The target is a PqqD family protein from a Methanophagales archaeon, and the sequence here may be only one domain of it. The best-known member of the family, PqqD, holds a precursor peptide during the making of the cofactor PQQ.

The site combines a β-sheet face with a neighbouring helical surface. Its strands supply E10, K13, N14, V20, V22 and the stretch from E26 to A31. Beside them lies an apolar patch formed by P34, I35, L69, I73, L77 and V80, with the charged residues D32, K76 and E79 around it. A binder can therefore use backbone pairing along the strand, greasy contacts at the patch, and charge pairs at the rim.

Target sequence: MAEVINKKGELAKNQDGTVVLVNEKEQAFQADEPIIAIWQMCDGTRTKEDISTIVIEQTSMTTEDAEKLVSDIIGKLKEVELVT

The starting binder is a minibinder whose third strand runs along the target's strand from A28 to Q30 and on to D32.

Starting binder sequence: SEEEVLKELLKELSKIAEEVASKYNMSYKISADGKNIVIYVYDPEHPGFSEELAELLGEVAKKIAERVEELKKEPKFKKYDVRVLPAFVLNINQ

Structure prediction before any mutation:
Amino acid sequence: MAEVINKKGELAKNQDGTVVLVNEKEQAFQADEPIIAIWQMCDGTRTKEDISTIVIEQTSMTTEDAEKLVSDIIGKLKEVELVT
Amino acid sequence: SEEEVLKELLKELSKIAEEVASKYNMSYKISADGKNIVIYVYDPEHPGFSEELAELLGEVAKKIAERVEELKKEPKFKKYDVRVLPAFVLNINQ
């Protein structure tokens, strides 16, 4: 049974239009746009596989490349406590 | 107007953050959400916390607190809450 992924923390918008992701320990992260996009997809209804499907549908990436990207990004987000 | 007061405050805070961050060859961002203002200081070259980033954070926090105390002698600035926090770079590549 695959677990759904929940984002943790909040998004703060800077005066210059860029964003930071802030976890529940108030640690702030300047993240690449793909990381921000995937973090926002973690809405408590999607597994990693669901997110990979969205990436495949919305880009020209191969399935293999999309699955690796999503897995790597989810891993990083877990490390910094921005997802469960 | 409230918009003009916030603009004036952010300009004052930006001057300090820019001056100190440039001294350390580091960067800053400012966010404002209502009365809550956060200045983020970070090292664009390294993702982790370092002694040099800690020094930047301490110096920016001290100078910002001193300026805010002075500015808050005027009632129009009194409602704002200003914090200084570290930020870290999070990239997908290695």
């Amino acid at each position: 049974m695959a677990e759904v992924i929940n984002k943790k923390g909040e998004l703060a918008k800077n005066q210059d239009g860029t964003v930071v992701l802030v976890n529940e320990k108030e640690q702030a992260f300047q993240a690449d746009e793909p990381i921000i996009a995937i973090w926002q997809m973690c809405d408590g209804t999607r597994t990693k596989e669901d997110i990979s499907t969205i990436v495949i549908e919305q880009t020209s990436m191969t399935t293999e490349d999309a699955e690796k990207l999503v897995s790597d990004i989810i891993g990083k987000l877990k490390e910094v406590e921005l997802v469960t | 107007s409230e918009e003009e007061v916030l603009k004036e405050l952010l300009k004052e805070l930006s001057k300090i953050a820019e001056e100190v961050a440039s001294k350390y060859n580091m960067s800053y961002k400012i966010s404002a959400d209502g009365k809550n203002i956060v200045i983020y200081v970070y090292d664009p070259e390294h993702p982790g916390f370092s002694e040099e980033l800690a020094e930047l954070l301490g110096e920016v926090a001290k100078k910002i607190a001193e300026r805010v105390e002075e500015l808050k002698k005027e009632p129009k600035f009194k409602k704002y809450d200003v914090r200084v926090l570290p930020a870290f770079v999070l990239n997908i590549n290695q």

Every structure and every change in binding described here is computed by a model that judges predicted interfaces; none is measured.

## Y40→I, V89→H and L90→T

Y40, in the binder's second strand, packs on target V20 and A28. V89, in the third strand, only grazes Q30. Its neighbour L90 packs on F29, A31, I35 and V80, and its backbone pairs with Q30 and D32.

This mutant is expected to be a much weaker binder, so the parent sequence stays as it is. I40 keeps only slight contact with N14 and A28. H89 gains a hydrogen bond to Q30, and T90 still packs on F29 and pairs with Q30, but it loses A31, I35, V80 and the pairing with D32. A likely reason is that small, polar threonine covers the apolar patch poorly, though the three edits cannot be separated.

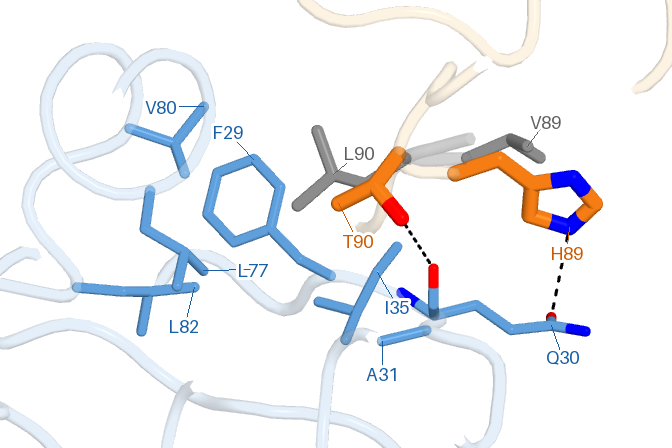
Close-up of L90→T and V89→H near target F29, Q30, A31, I35 and V80, with the old side chains in gray, the new ones in orange and the target's residues in blue. Each close-up shows one of several predicted models, with close polar atoms joined by dashes; the text goes by what most predictions agree on, which may be fewer bonds.

## V89→E, L90→N and N91→R

These edits sit side by side, where the third strand runs into the final loop. V89 and L90 have the contacts just described. N91 packs on D32, and its backbone hydrogen-bonds to K76.

The mutant is expected to be a far weaker binder and is set aside. The model does not settle on a dependable placement for it, so there are no new contacts to interpret. Polar asparagine is probably a poor match for the greasy surface under L90, but the edits come as a group and none can be singled out.

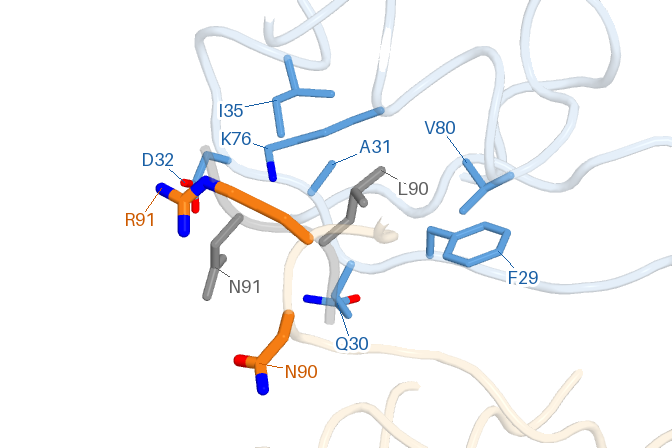
Close-up of L90→N and N91→R, laid onto the earlier design's pose, near target F29, A31, D32, I35, K76 and V80.

## F88→Y

F88 lies in the third strand. Its backbone pairs with A28 and Q30, and its ring packs on F29.

The edit is expected to leave binding about where it was, and the parent sequence is kept. Y88 has the same backbone pairing and the same packing on F29. Both side chains are aromatic and close in size, which probably explains the small effect.

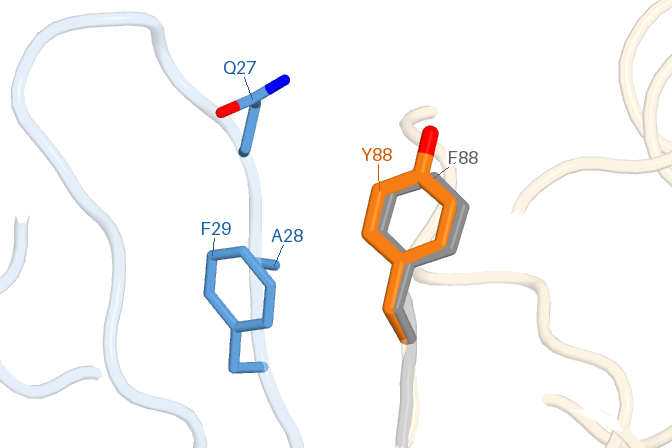
Close-up of F88→Y beside target Q27, A28 and F29.

## I30→V

I30 is in the first strand, at the other side of the interface. It packs on Q15 and pairs with it through the backbone.

No real change in binding is expected, and isoleucine stays. V30 keeps both the pairing and the packing. Valine is only slightly smaller and just as apolar, so it likely does the same job.

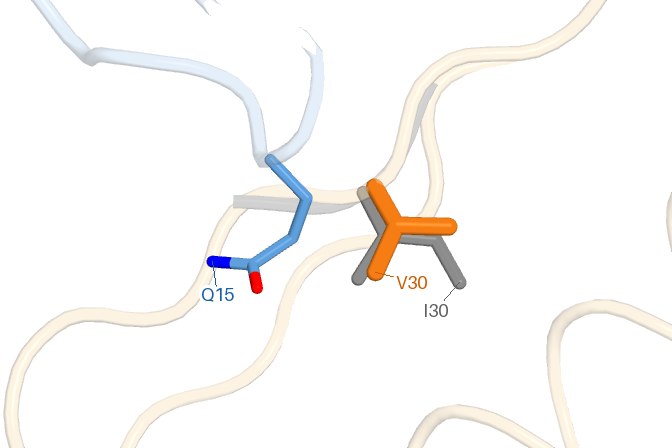
Close-up of I30→V beside target Q15.

## K29→H, I30→L and A32→H

All three edits fall in the first strand. K29 packs on N14 and D16 and forms a salt bridge with D16. I30 pairs with Q15 as before, and A32 lightly brushes K13 and Q15.

The mutant is expected to be a much weaker binder, and none of its edits is kept. H29 hydrogen-bonds to the backbone of N14 and packs on N14, T18, V19 and V20, but the salt bridge is gone. L30 merely skims K13, N14 and Q15, without the backbone pairing, and H32 has no lasting contact. Losing the charge pair with D16 may contribute, but the edits arrive together and the share of each is unknown.

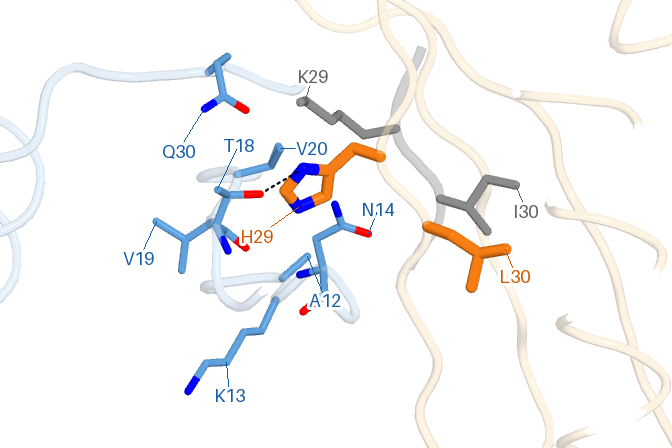
Close-up of K29→H and I30→L near target K13, N14, T18, V19 and V20.

## D33→V, V89→Q and I92→L

D33, late in the first strand, has no steady contact with the target, and V89 still only grazes Q30. I92, in the final loop, packs on P34, I35, L69 and I73, while its backbone hydrogen-bonds to D32.

This mutant is expected to be a stronger binder, and all three edits carry forward into the parent sequence. L92 keeps the backbone bond and the packing on P34, I35 and I73, adding D32 and giving up L69. V33 and Q89 touch the target no more than their predecessors do. These contacts barely change, so they explain neither the gain nor which edit brings it.

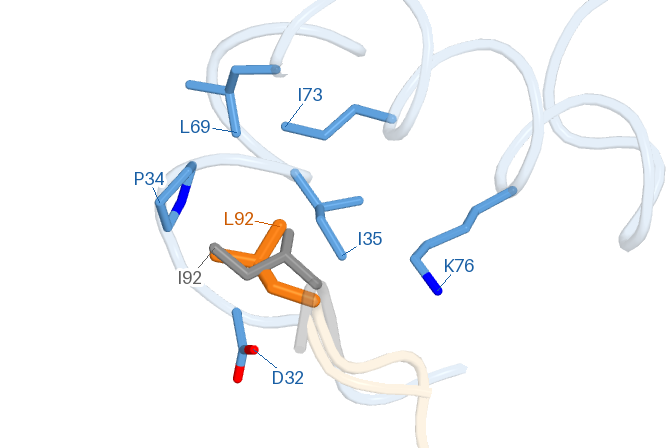
Close-up of I92→L near target D32, P34, I35, L69 and I73.

## A87→L

A87 sits in the third strand, just before F88, and packs on A28.

The edit on its own is expected to give a stronger binder, and L87 joins the parent sequence. L87 still packs on A28. Farther off, S31 gains hydrogen bonds to N14 and to the backbone of Q15, while L10 and K29 lose their packing on the loop around Q15 and D16. The larger apolar side chain probably covers this part of the sheet better than alanine does.

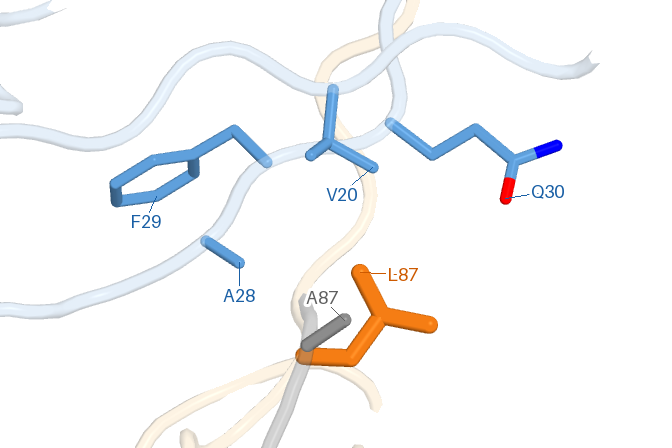
Close-up of A87→L near target V20, A28, F29 and Q30.

## L85→R

L85, earlier in the same strand, packs on V22, E26 and A28.

The mutant is expected to bind about as well as the parent sequence, which keeps its leucine. R85 holds on to all of that packing and adds salt bridges to E10 and E26, while nearby R83 loses its own salt bridge with E10. The new positive charge suits this acidic edge, but it may partly replace an attraction that was already there.

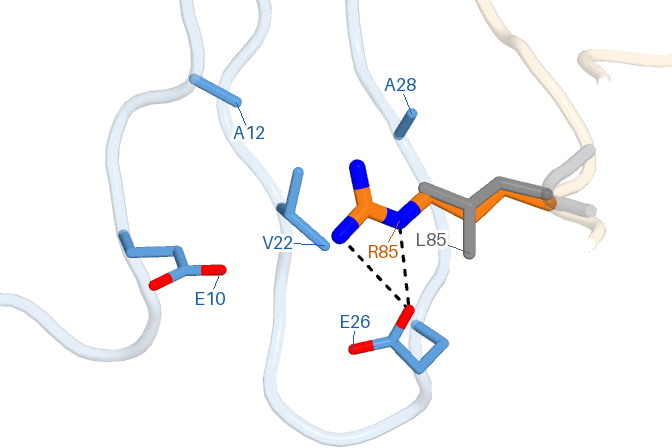
Close-up of L85→R near target E10, V22, E26 and A28.

## L85→H

Here the same leucine, with the same packing on V22, E26 and A28, is exchanged for histidine.

The result is expected to be a far weaker binder, and L85 remains. H85 makes a hydrogen bond to the backbone of E26, but its packing on all three residues disappears. The first strand also shifts its contacts: I30 pairs with Q15, while S31 lets go of N14 and Q15. Histidine is more polar than leucine and probably makes a poorer cover for V22 and A28.

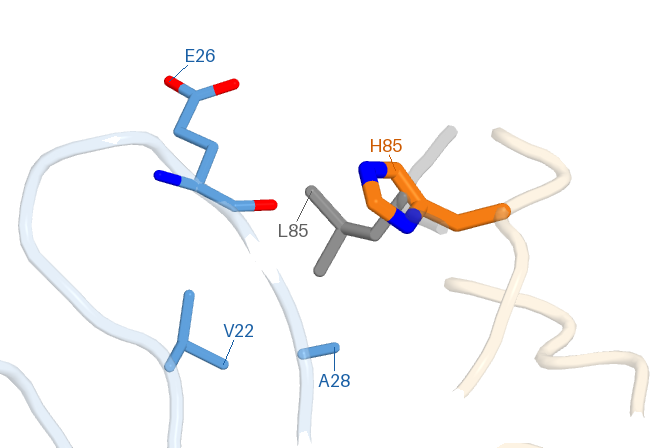
Close-up of L85→H near target V22, E26 and A28.

## Q94→M

Q94 is the last residue of the binder. Its backbone hydrogen-bonds to K76 on the target's helix.

Binding is expected to stay much the same, and Q94 is retained. M94 has only a loose contact with K76. Since glutamine's recorded bond runs through the backbone, its side chain probably matters little here.

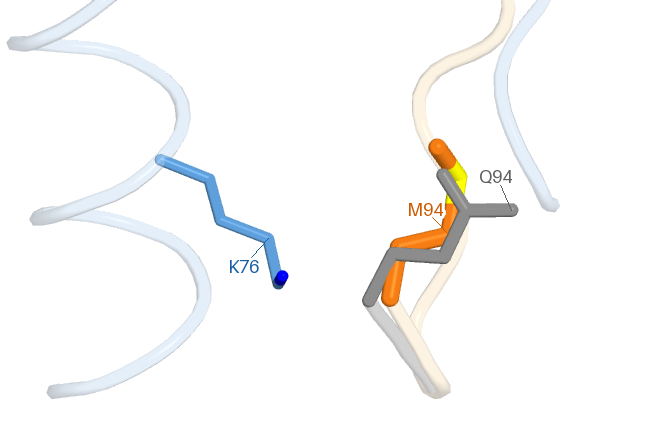
Close-up of Q94→M beside target K76.

## N91→L

N91, in the final loop, packs on D32 and hydrogen-bonds to K76 through its backbone.

This mutant is expected to match the parent sequence closely, and the asparagine stays. L91 keeps the backbone bond to K76 but no longer packs on D32. Leucine offers nothing polar to the charged D32, yet the retained backbone bond may be enough to hold the loop.

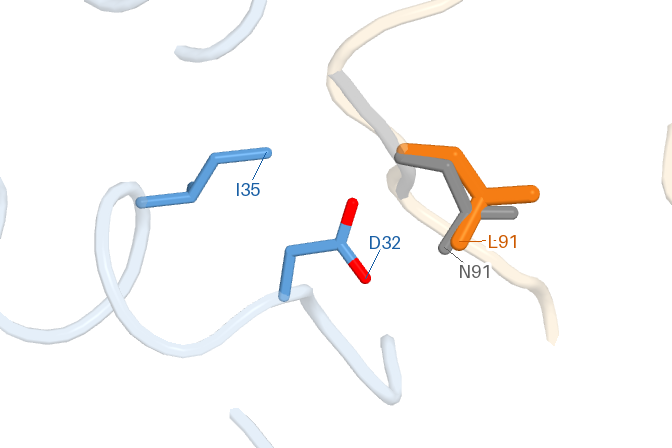
Close-up of N91→L near target D32 and I35.

## L90→M

L90 packs on A31, I35 and V80 in the current parent sequence, with its backbone paired to Q30 and D32.

The edit is expected to make little difference, and L90 is kept. M90 preserves the pairing and the packing, and also reaches F29, K76 and L77, while L92 picks up L69. The wider contact brings no clear predicted benefit. Methionine, like leucine, is sizeable and apolar, which probably explains why it is accepted.

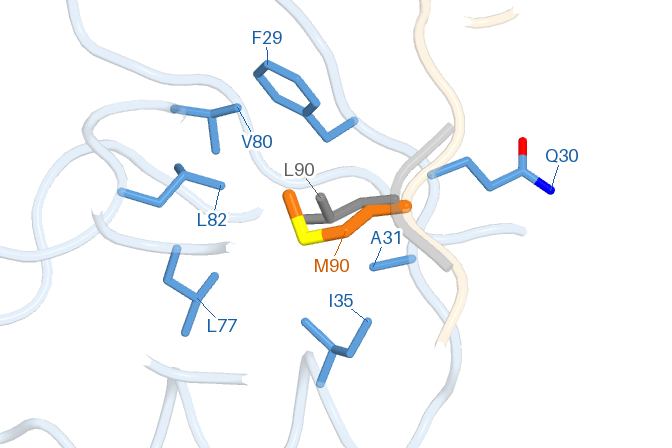
Close-up of L90→M near target F29, A31, I35, L77 and V80.

## N91→S

This edit returns to N91, which packs on D32 and bonds to K76 through its backbone.

The mutant is expected to be neither clearly stronger nor clearly weaker, so the parent sequence is unchanged. S91 keeps the backbone bond to K76 and loses the packing on D32. Next to it, L92 trades its packing on D32 for L69. As with leucine at this position, the surviving backbone bond may be what counts.

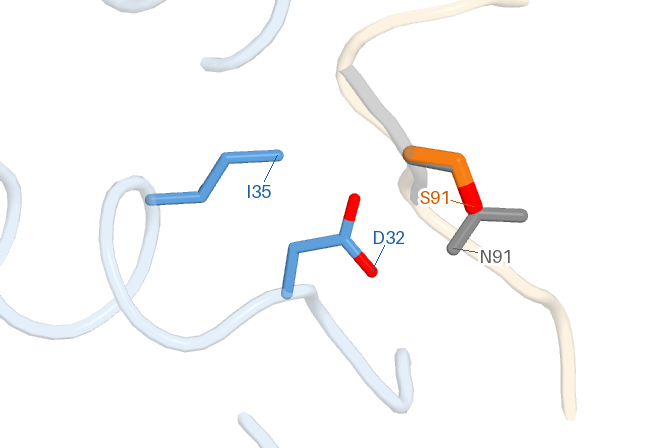
Close-up of N91→S near target D32 and I35.

## Q94→E

The last residue changes again, this time to a negatively charged one. Q94 holds K76 by a backbone hydrogen bond.

Binding is expected to be about equal, and Q94 stays in place. E94 has only a light contact with K76. Opposite charges could attract here, but no salt bridge is predicted, which fits the lack of a gain.

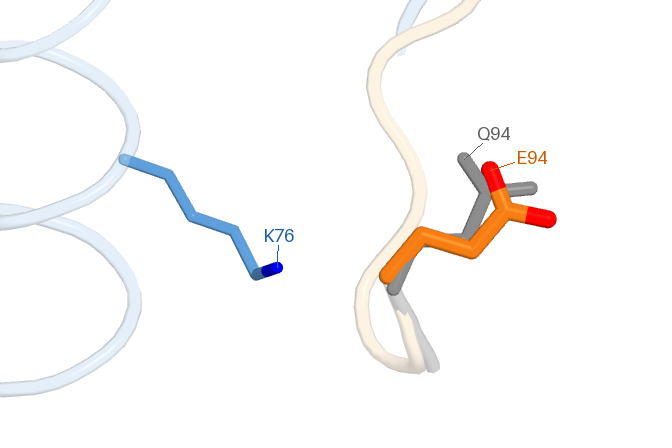
Close-up of Q94→E beside target K76.

## V33→Q, N91→G and L92→V

V33 now packs on N14 and Q15. N91 has its usual contacts with D32 and K76, and L92 packs on D32, P34, I35 and I73 while its backbone bonds to D32.

The mutant is expected to be a weaker binder, and all three edits are dropped. Q33 has no steady contact, and G91 only skims D32, I35 and K76. V92 keeps its backbone bond and its packing on P34 and I35 but loses I73. K29 gains a hydrogen bond to Q30, and L87 and L90 now pack on F29. Valine is shorter than leucine and may fill the patch less well, though the other two edits could matter as much.

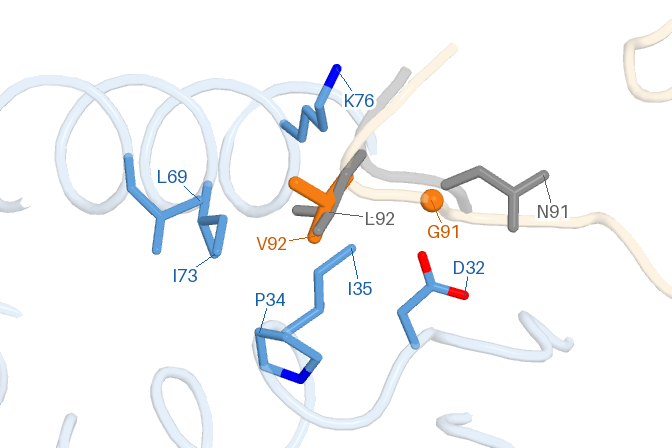
Close-up of L92→V and N91→G near target D32, P34, I35, I73 and K76.

## L56→K

L56 lies in the binder's second helix, away from the interface, and touches nothing on the target.

The edit is expected to make a stronger binder, and K56 enters the parent sequence. K56 does not touch the target either. Elsewhere, F49 now packs on F29 and V80, and N91 gains a hydrogen bond to D32, while K29 loses its salt bridge with D16 and S31 its hydrogen bond to N14. The contacts do not show how a residue this far away would cause these shifts, so the gain remains unexplained.

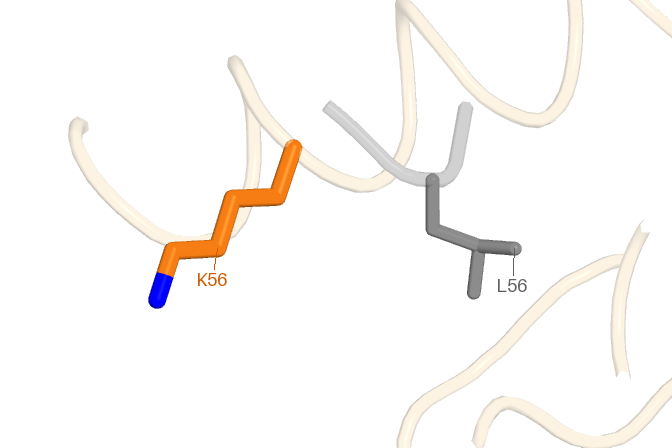
Close-up of L56→K, with the old binder laid onto the new pose and no target residue close enough to be drawn.

## A32→P, R83→D and F88→I

A32 hydrogen-bonds to Q15 through its backbone. R83, in the third strand, forms salt bridges with E10 and E26. F88 packs on Q27 and F29 and pairs with A28 and Q30.

Taken together, the edits are expected to leave binding roughly level, and the parent sequence stands. P32 packs on Q15 without the backbone bond, and D83 has no steady contact. I88 keeps the pairing and the packing on F29. K29 regains its salt bridge with D16, which may help offset the lost charge pairs at R83.

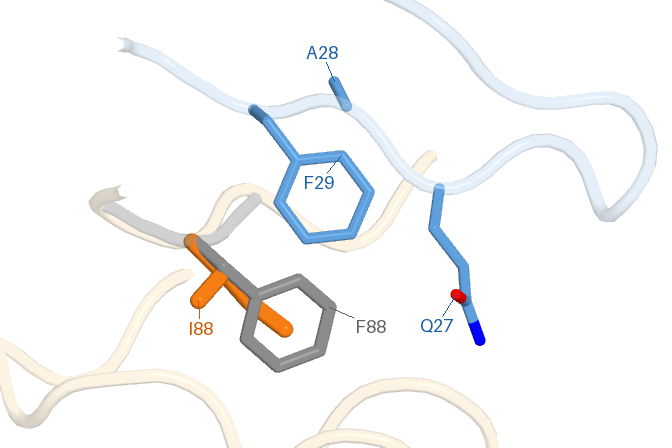
Close-up of F88→I near target Q27, A28 and F29.

## The final design

The last parent sequence is the best of the run. It carries D33→V, V89→Q, I92→L, A87→L and L56→K, and is expected to be a much stronger binder than the starting design, with a confidently predicted interface.

Final binder sequence: SEEEVLKELLKELSKIAEEVASKYNMSYKISAVGKNIVIYVYDPEHPGFSEELAEKLGEVAKKIAERVEELKKEPKFKKYDVRVLPLFQLNLNQ

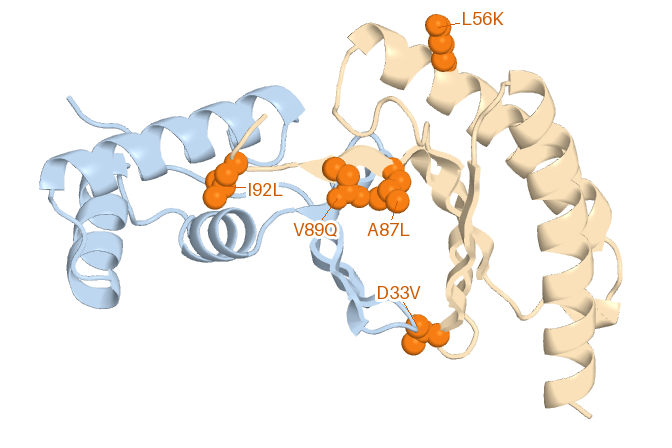
The whole final complex, with the target in pale blue, the binder in pale orange and the side chains that differ from the start shown as orange spheres.

## What this target wants from a binder

The predictions favor a binder strand that pairs with the target from A28 to D32, carrying apolar side chains where it meets the sheet and the helical patch. Position 87 gives the cleanest lesson: leucine is predicted to be better than alanine over A28, and no other edit is involved.

At 90, they favor a sizeable apolar residue. Leucine and methionine do about equally well, while threonine and asparagine appear only in groups that fare much worse. At 92, leucine belongs to a group that gains and valine to one that loses, which hints at a preference for the longer side chain over P34, I35 and I73 without proving it.

Position 85 needs a side chain that keeps its cover over V22 and A28. Leucine does, and so does arginine, which also reaches E10 and E26; histidine does not, and is best avoided there. At 88, phenylalanine and tyrosine are interchangeable, and isoleucine is tolerated within a group.

Some contacts look less demanding than they first appear. At 91 and 94, side chains can vary with little predicted effect, although arginine and glycine at 91 occur in losing groups. The salt bridges from R83 suit the acidic E10 and E26, yet a group that removes them holds level, so they seem helpful at most.

In the first strand, valine can stand in for isoleucine at 30. The group with histidine at 29 and 32 and leucine at 30 is one to avoid, though the residue at fault is unknown. Finally, the gain from lysine at 56 is a reminder that a position far from the target can matter in the predictions, even when the contacts offer no reason.